Biochemist: The target is a CO dehydrogenase flavoprotein C-terminal domain-containing protein from a Pelagibacterales bacterium.

Target sequence: MFETSLKSGEIIEAIEFEIPQKSNYQKLPNPASRYAVVGVYVAKYKRGVNVAVTGAKSCVYNAKDLAGALSKNFSSSAINNVKITSSGMNSDIHASANYRANMVKTFAQKAVDAC

Starting minibinder: GDDDDDEVRYIRLPVPPKLLVDGKISAEEAEAYVLEILAIIADFVHTEVDNGDVDDEEEVVEAAKELVEQKGLDVPDESVEELAKLFYKQYKNQ

Modelled complex:
């Protein structure tokens, strides 16, 4: 499980995070670039799962609905019915927000299967 | 190989000054930063191995250190090494 190192009365200068027991990264490549249109990193810890998504929004984020479902059942079928909203996702010449939302789920499933 | 992975290990990352507001970072922003670093290094390792640019763990570690330096990321060498080894092992075991 990912956790920050927060201390009362101190300036925060570092983050500590747990090394996952399993993880995998899958991406929809951009043929004109090394940077992915959407990339999904799935990390399983003793007590939960994180799903890091890159390319879909302006910043990398944890797809909490996917992470929650995978925490309960770590399988690609566990997220078949999870809805991924396109709200806040990038839309540009490479891919629409709706397309990116669809690909987040698809590549999360691929990453889970590859763990 | 994986039967002795019961212990929880941690990696420590300095927080880039640009992410601090009054010397603080929110838990959400800290999580986003960590996930970004993980995604960058994981993507790099998968790409290098897929392309045949690296053949073993030592090569992937050295390449990852160069990537981190090239991108100007504030990730200590020991953390880069640990992450690169982790992702390489996971790639090879899939």
């Amino acid at each position: 499980m990912f956790e920050t190192s927060l201390k009362s009365g101190e300036i925060i200068e570092a983050i500590e995070f747990e090394i996952p027991q399993k993880s995998n990264y899958q991406k929809l490549p951009n043929p004109a670039s090394r940077y992915a249109v959407v990339g999904v990193y799935v990390a399983k810890y003793k007590r939960g799962v994180n799903v890091a998504v890159t390319g879909a929004k302006s910043c990398v984020y944890n797809a909490k609905d996917l992470a929650g479902a995978l925490s309960k059942n770590f399988s690609s079928s566990a997220i078949n019915n999870v809805k991924i909203t396109s709200s806040g996702m990038n839309s540009d010449i490479h891919a629409s927000a709706n397309y990116r939302a669809n690909m987040v789920k698809t590549f999360a499933q691929k990453a889970v299967d590859a763990c | 190989g994986d039967d002795d992975d019961d212990e929880v290990r941690y990696i420590r990352l300095p927080v880039p000054p640009k992410l601090l507001v009054d010397g603080k970072i929110s838990a959400e922003e800290a999580e986003a930063y960590v996930l970004e670093i993980l995604a960058i290094i994981a993507d790099f390792v998968h790409t290098e191995v897929d392309n045949g640019d690296v053949d073993d763990e030592e090569e992937v570690v050295e390449a990852a250190k160069e990537l981190v330096e090239q991108k100007g990321l504030d990730v200590p060498d020991e953390s880069v090494e640990e992450l690169a080894k982790l992702f390489y092992k996971q790639y090879k075991n899939q």

Structural biologist: All the structures and binding effects we discuss are computed, not measured.

Biochemist: With the starting binder as template, what does alanine 30 to isoleucine do?

Structural biologist: Ala30, in the binder's first helix, rests against target Ile15. Predicted binding is unchanged, so the template stays. Isoleucine meets the same residue, and its extra bulk apparently adds little.

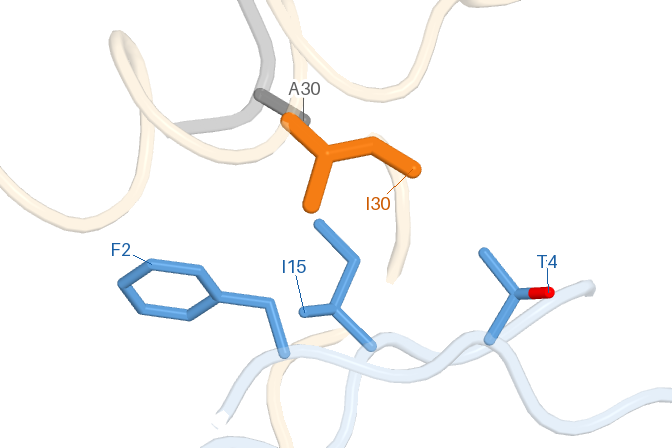
Alanine 30 to isoleucine, with the old side chain gray, the new one orange, and target Phe2, Thr4 and Ile15 blue. In every panel, a dashed line is a polar contact in that particular model; the text counts only contacts that most of the models share.

Biochemist: And aspartate 43 to tryptophan?

Structural biologist: This first-helix aspartate touches target Tyr25 and forms a salt bridge with Lys27. The design comes out level in the prediction. Tryptophan keeps only the Tyr25 contact, suggesting the bridge is dispensable.

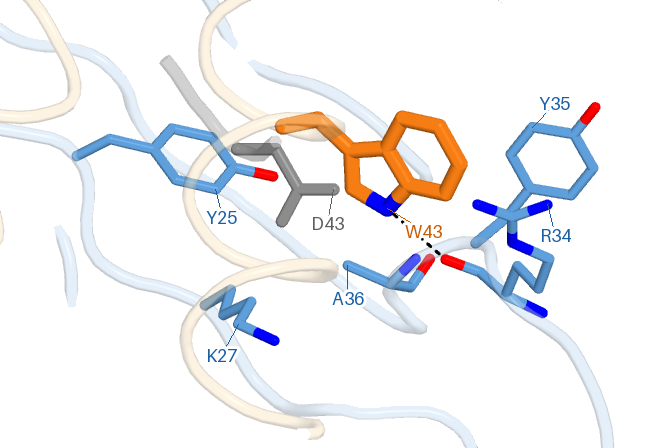
Aspartate 43 to tryptophan, near target Tyr25 and Lys27.

Biochemist: What about leucine 38 to threonine?

Structural biologist: Binder Leu38, on the same helix, lies against target Phe17 and Tyr41. Predicted binding holds steady, although the shorter threonine reaches only Phe17.

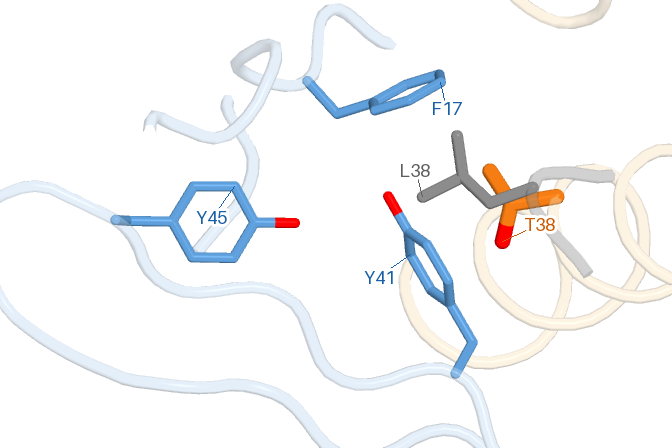
Leucine 38 to threonine, near target Phe17 and Tyr41.

Biochemist: Suppose we combine isoleucine 11 to valine, glutamate 36 to serine and lysine 71 to asparagine?

Structural biologist: Ile11, on the binder's strand, pairs backbones with target Phe17 and contacts both it and Ile19. Glu36 meets target Val60, and Lys71 grazes target Tyr35. The prediction is a tie. Valine and serine preserve their positions' contacts, while asparagine remains peripheral.

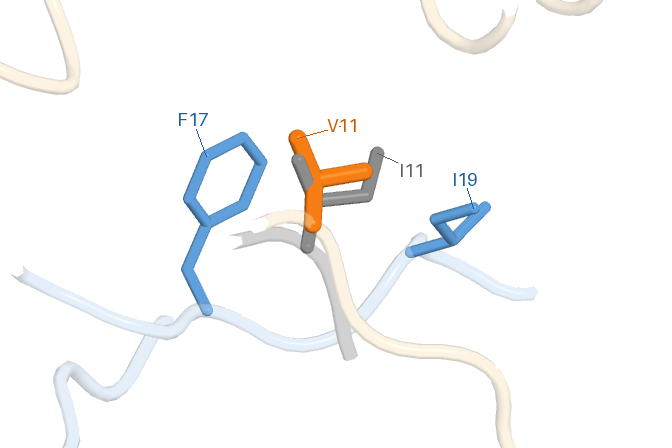
Isoleucine 11 to valine, beside target Phe17 and Ile19.

Biochemist: How about isoleucine 25 to methionine, glutamate 31 to arginine and aspartate 43 to proline?

Structural biologist: The loop isoleucine touches target Ile12, the glutamate Phe2 and Asn62, and the aspartate Tyr25 and Lys27. This design is predicted to bind more weakly, and cannot be placed reliably on the target. Proline may disrupt the first helix, but the mutations aren't separated.

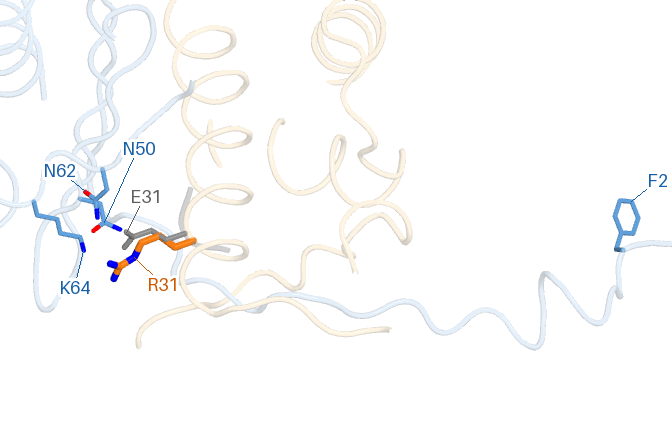
Glutamate 31 to arginine, near target Phe2, Asn62 and Lys64.

Biochemist: What does alanine 30 to valine give?

Structural biologist: The alanine contacts target Ile15, and replacing it leaves predicted binding about the same. Valine keeps that contact, as isoleucine does.

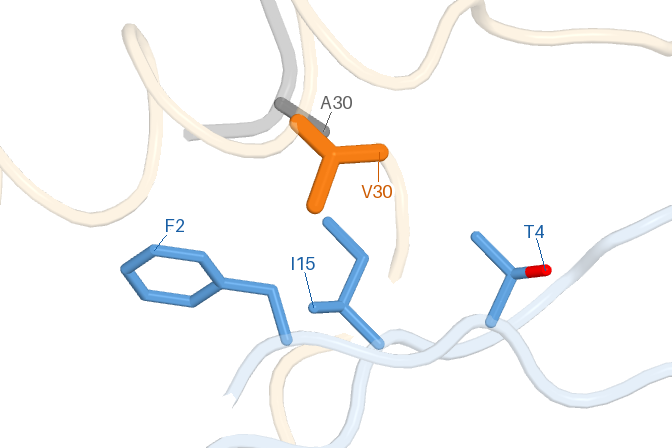
Alanine 30 to valine, near target Phe2 and Ile15.

Biochemist: And tyrosine 10 to arginine, alanine 30 to leucine and leucine 83 to aspartate?

Structural biologist: The tyrosine lies along target Glu16, Phe17 and Glu18, the alanine against Ile15, and the third-helix leucine against Phe17. The design comes out far behind in the prediction, with no trustworthy binding arrangement. Burying a charge at position 83 is one plausible cause.

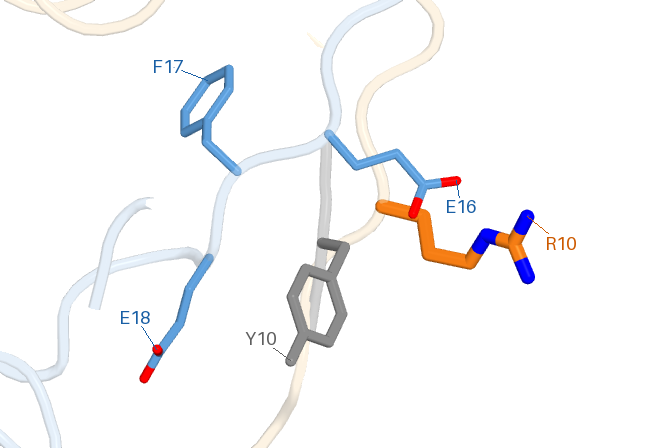
Tyrosine 10 to arginine, overlaid on the template's pose beside target Glu16, Phe17 and Glu18.

Biochemist: What happens with leucine 86 to phenylalanine?

Structural biologist: Leu86, in the binder's third helix, sits against target Ile19 and Pro20. The prediction hardly moves. The ring covers the same pair, seemingly without benefit from its size.

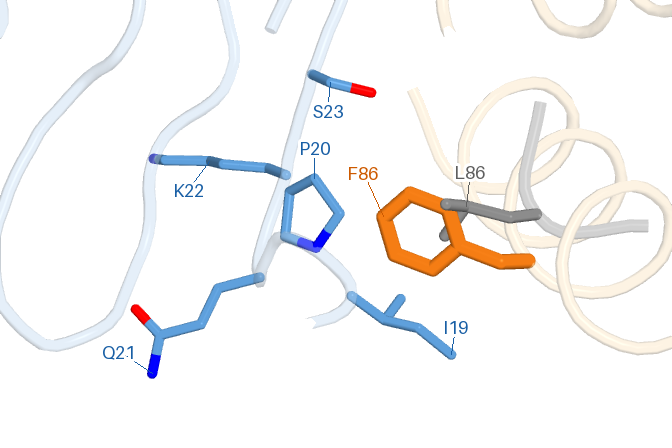
Leucine 86 to phenylalanine, near target Ile19 and Pro20.

Biochemist: How do isoleucine 11 to tryptophan, glutamate 31 to tyrosine and glutamate 36 to leucine fare?

Structural biologist: The original residues contact target Phe17 and Ile19, Phe2 and Asn62, and Val60, respectively. Weaker binding is predicted. Those contacts persist, and tryptophan adds target Pro20 while tyrosine hydrogen-bonds to Asn50. However, binder Leu83 loses target Phe17, perhaps through crowding.

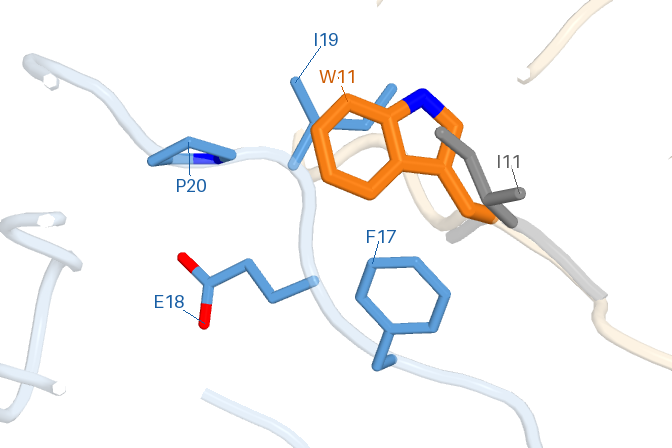
Isoleucine 11 to tryptophan, beside target Phe17, Ile19 and Pro20.

Biochemist: What about valine 34 to isoleucine, glutamate 36 to arginine and asparagine 51 to arginine?

Structural biologist: The valine nestles among target Phe2, Ile15 and Phe17, the glutamate meets Val60, and the asparagine skims Arg34. Predicted binding is similar. Isoleucine retains the hydrophobic contacts, while binder Arg36 mostly leaves target Val60 and Arg51 approaches the target's like-charged Arg34.

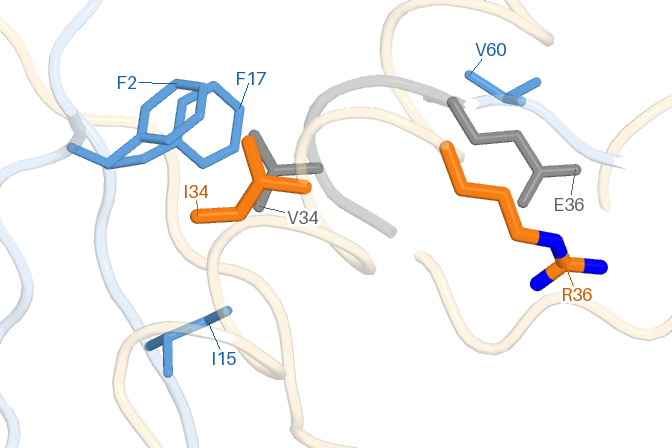
Valine 34 to isoleucine and glutamate 36 to arginine, with target Phe2, Ile15, Phe17 and Val60.

Biochemist: And isoleucine 11 to valine, aspartate 43 to tyrosine and glutamine 90 to leucine?

Structural biologist: The isoleucine touches target Phe17 and Ile19, the aspartate Tyr25 and Lys27, and the third-helix glutamine hydrogen-bonds to Ser23. This combination comes out behind in the prediction. Valine keeps its contacts and tyrosine hydrogen-bonds to target Lys27, but leucine loses the Ser23 bond. That loss is a reasonable suspect, since the other positions tolerate similar mutations.

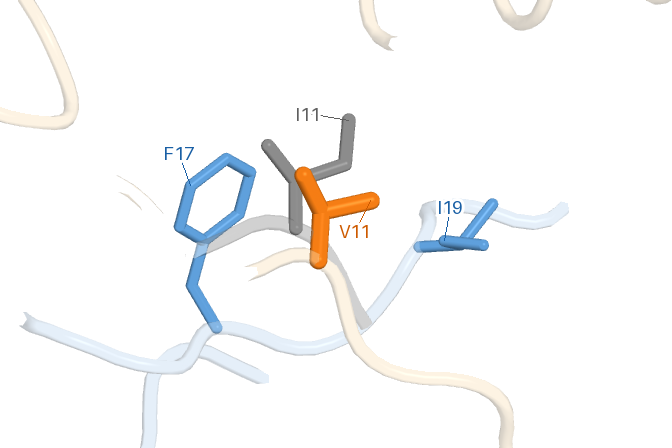
Isoleucine 11 to valine, with target Phe17 and Ile19.

Biochemist: How does glutamine 94 to serine compare?

Structural biologist: Gln94, the binder's last residue, hydrogen-bonds to target Asn24. Predicted binding is essentially unchanged. The shorter serine only brushes target Asn24 and Ala114, so that terminal bond seems to matter little.

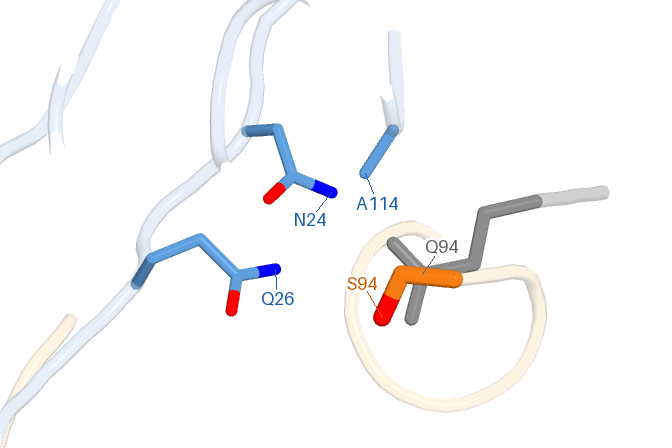
Glutamine 94 to serine, near target Asn24, Gln26 and Ala114.

Biochemist: What does alanine 42 to serine do?

Structural biologist: Ala42, in the binder's first helix, touches target Tyr25. The design is predicted to bind much more tightly and becomes the template. Serine lies against target Tyr41 instead, binder Leu35 gains target Asn50, and binder Tyr91 meets target Asn24 and hydrogen-bonds to the Tyr25 backbone. The helices may settle differently, though these contacts don't fully explain so large a gain.

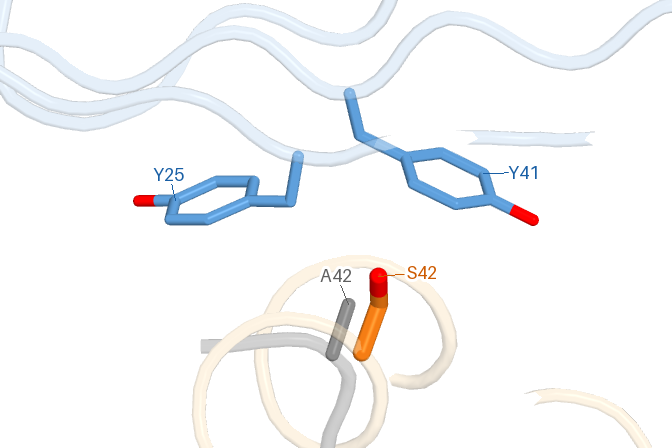
Alanine 42 to serine, with target Tyr25 and Tyr41.

Biochemist: What about isoleucine 11 to methionine, lysine 71 to arginine and glutamine 90 to glutamate?

Structural biologist: The isoleucine contacts target Phe17 and Ile19, the second-helix lysine grazes Tyr35, and the glutamine touches Lys22 and hydrogen-bonds to Ser23. This design comes out ahead in the prediction, so all three mutations join the template. Methionine keeps the strand contacts, arginine sits near the target's like-charged Arg34, and glutamate bonds to both the backbone and side chain of target Ser23. That extra bond could help, but no mutation can be credited alone.

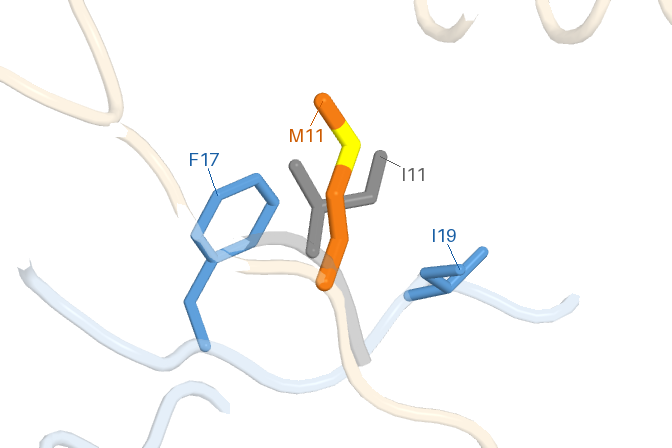
Isoleucine 11 to methionine, beside target Phe17 and Ile19.

Biochemist: And aspartate 43 to glycine, valine 80 to isoleucine and glutamate 90 to leucine?

Structural biologist: The aspartate meets target Tyr25 and pairs with Lys27, the third-helix valine has no consistent target contact, and the glutamate bonds to Ser23. Much weaker binding is predicted. Glycine gives up the salt bridge, leucine loses the hydrogen bonds, and isoleucine stays off the interface. Leucine at 90 is again a suspect, and glycine may also loosen the first helix.

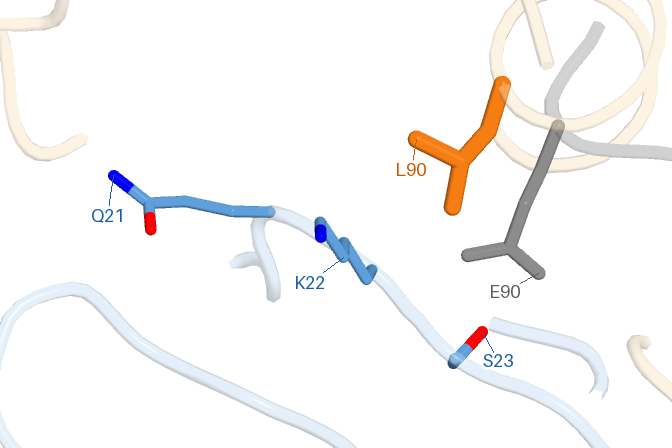
Glutamate 90 to leucine, near target Gln21, Lys22 and Ser23.

Biochemist: What does leucine 38 to tyrosine give?

Structural biologist: The leucine rests against target Phe17 and Tyr41. The design is predicted to bind more weakly. Tyrosine keeps both, reaches target Pro20 and hydrogen-bonds to the Glu18 backbone. Yet the side chains of binder Met11 and Leu13 lose target Phe17, and binder Gly23 loses its backbone bond to target Ile12. Since threonine is tolerated in the starting binder, the larger ring probably displaces its neighbours.

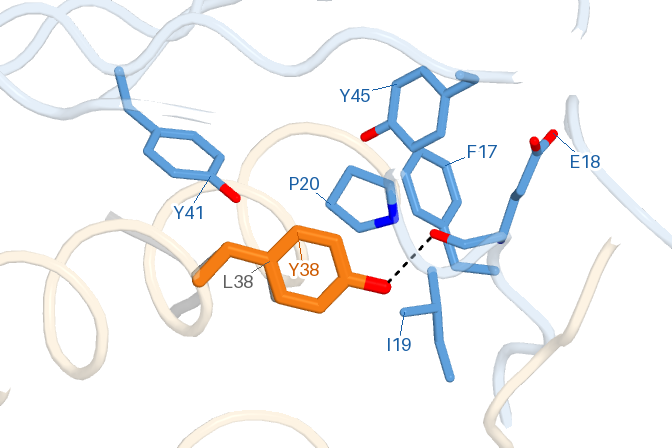
Leucine 38 to tyrosine, with target Phe17, Glu18, Pro20 and Tyr41.

Biochemist: How about leucine 86 to lysine?

Structural biologist: In this template, the leucine touches only target Ile19. Tighter binding is predicted, and the mutation is carried forward. Lysine lies along target Ile19 and Pro20 and hydrogen-bonds to the Pro20 backbone, while binder His46 and Tyr91 bond to the backbone of target Tyr25. Its carbon chain probably preserves the packing while its amine supplies a bond that neither leucine nor phenylalanine can.

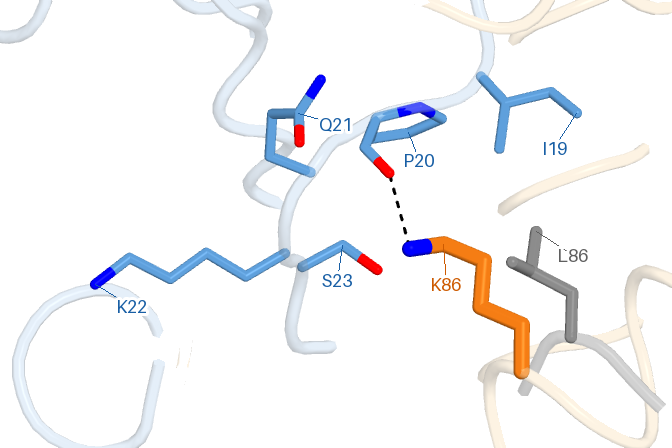
Leucine 86 to lysine, near target Ile19 and Pro20.

Biochemist: And aspartate 2 to histidine?

Structural biologist: Asp2, in the binder's opening loop, makes no lasting contact with the target. The design comes out level in the prediction. Histidine also stays clear, which likely explains the tie.

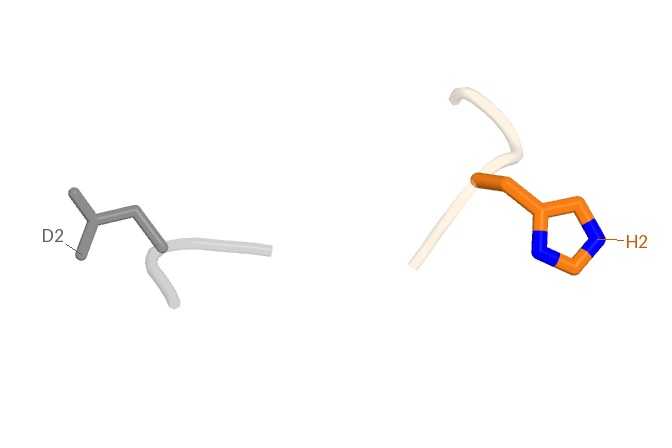
Aspartate 2 to histidine, with the template overlaid on the new pose and no target residue close enough to draw.

Biochemist: Which design is best overall?

Structural biologist: It combines alanine 42 to serine, isoleucine 11 to methionine, lysine 71 to arginine, glutamine 90 to glutamate and leucine 86 to lysine. It is predicted to bind much more tightly than the starting binder, with a confidently modelled interface.

Final sequence: GDDDDDEVRYMRLPVPPKLLVDGKISAEEAEAYVLEILAIISDFVHTEVDNGDVDDEEEVVEAAKELVEQRGLDVPDESVEELAKKFYKEYKNQ

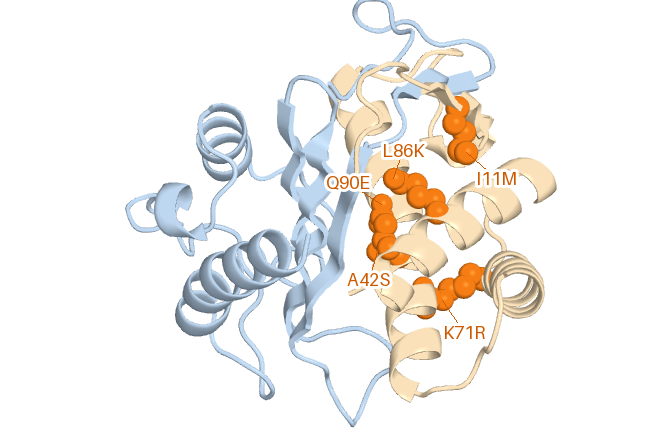
The final complex, with the target pale blue, the binder pale orange and the mutated side chains as orange spheres.

Biochemist: So what does this target want from a binder?

Structural biologist: The predictions favor a binder whose residues 9, 11, 13 and 15 pair backbones with the target's strand, with hydrophobic side chains at 11, 13 and 34 gathered around target Phe17. Moderate size suits 11 and 38. Serine at 42, against target Tyr41, gives the largest predicted gain from a single mutation. In the third helix, they favor side chains that hydrogen-bond to the target's backbone: lysine at 86 to Pro20, glutamate at 90 to Ser23 and tyrosine at 91 to Tyr25. Binder positions 2, 30 and 94 tolerate the single mutations tried.

The predictions argue against tyrosine at 38. Tryptophan at 11, proline or glycine at 43, aspartate at 83 and leucine at 90 also look worth avoiding, though each appears only alongside other mutations.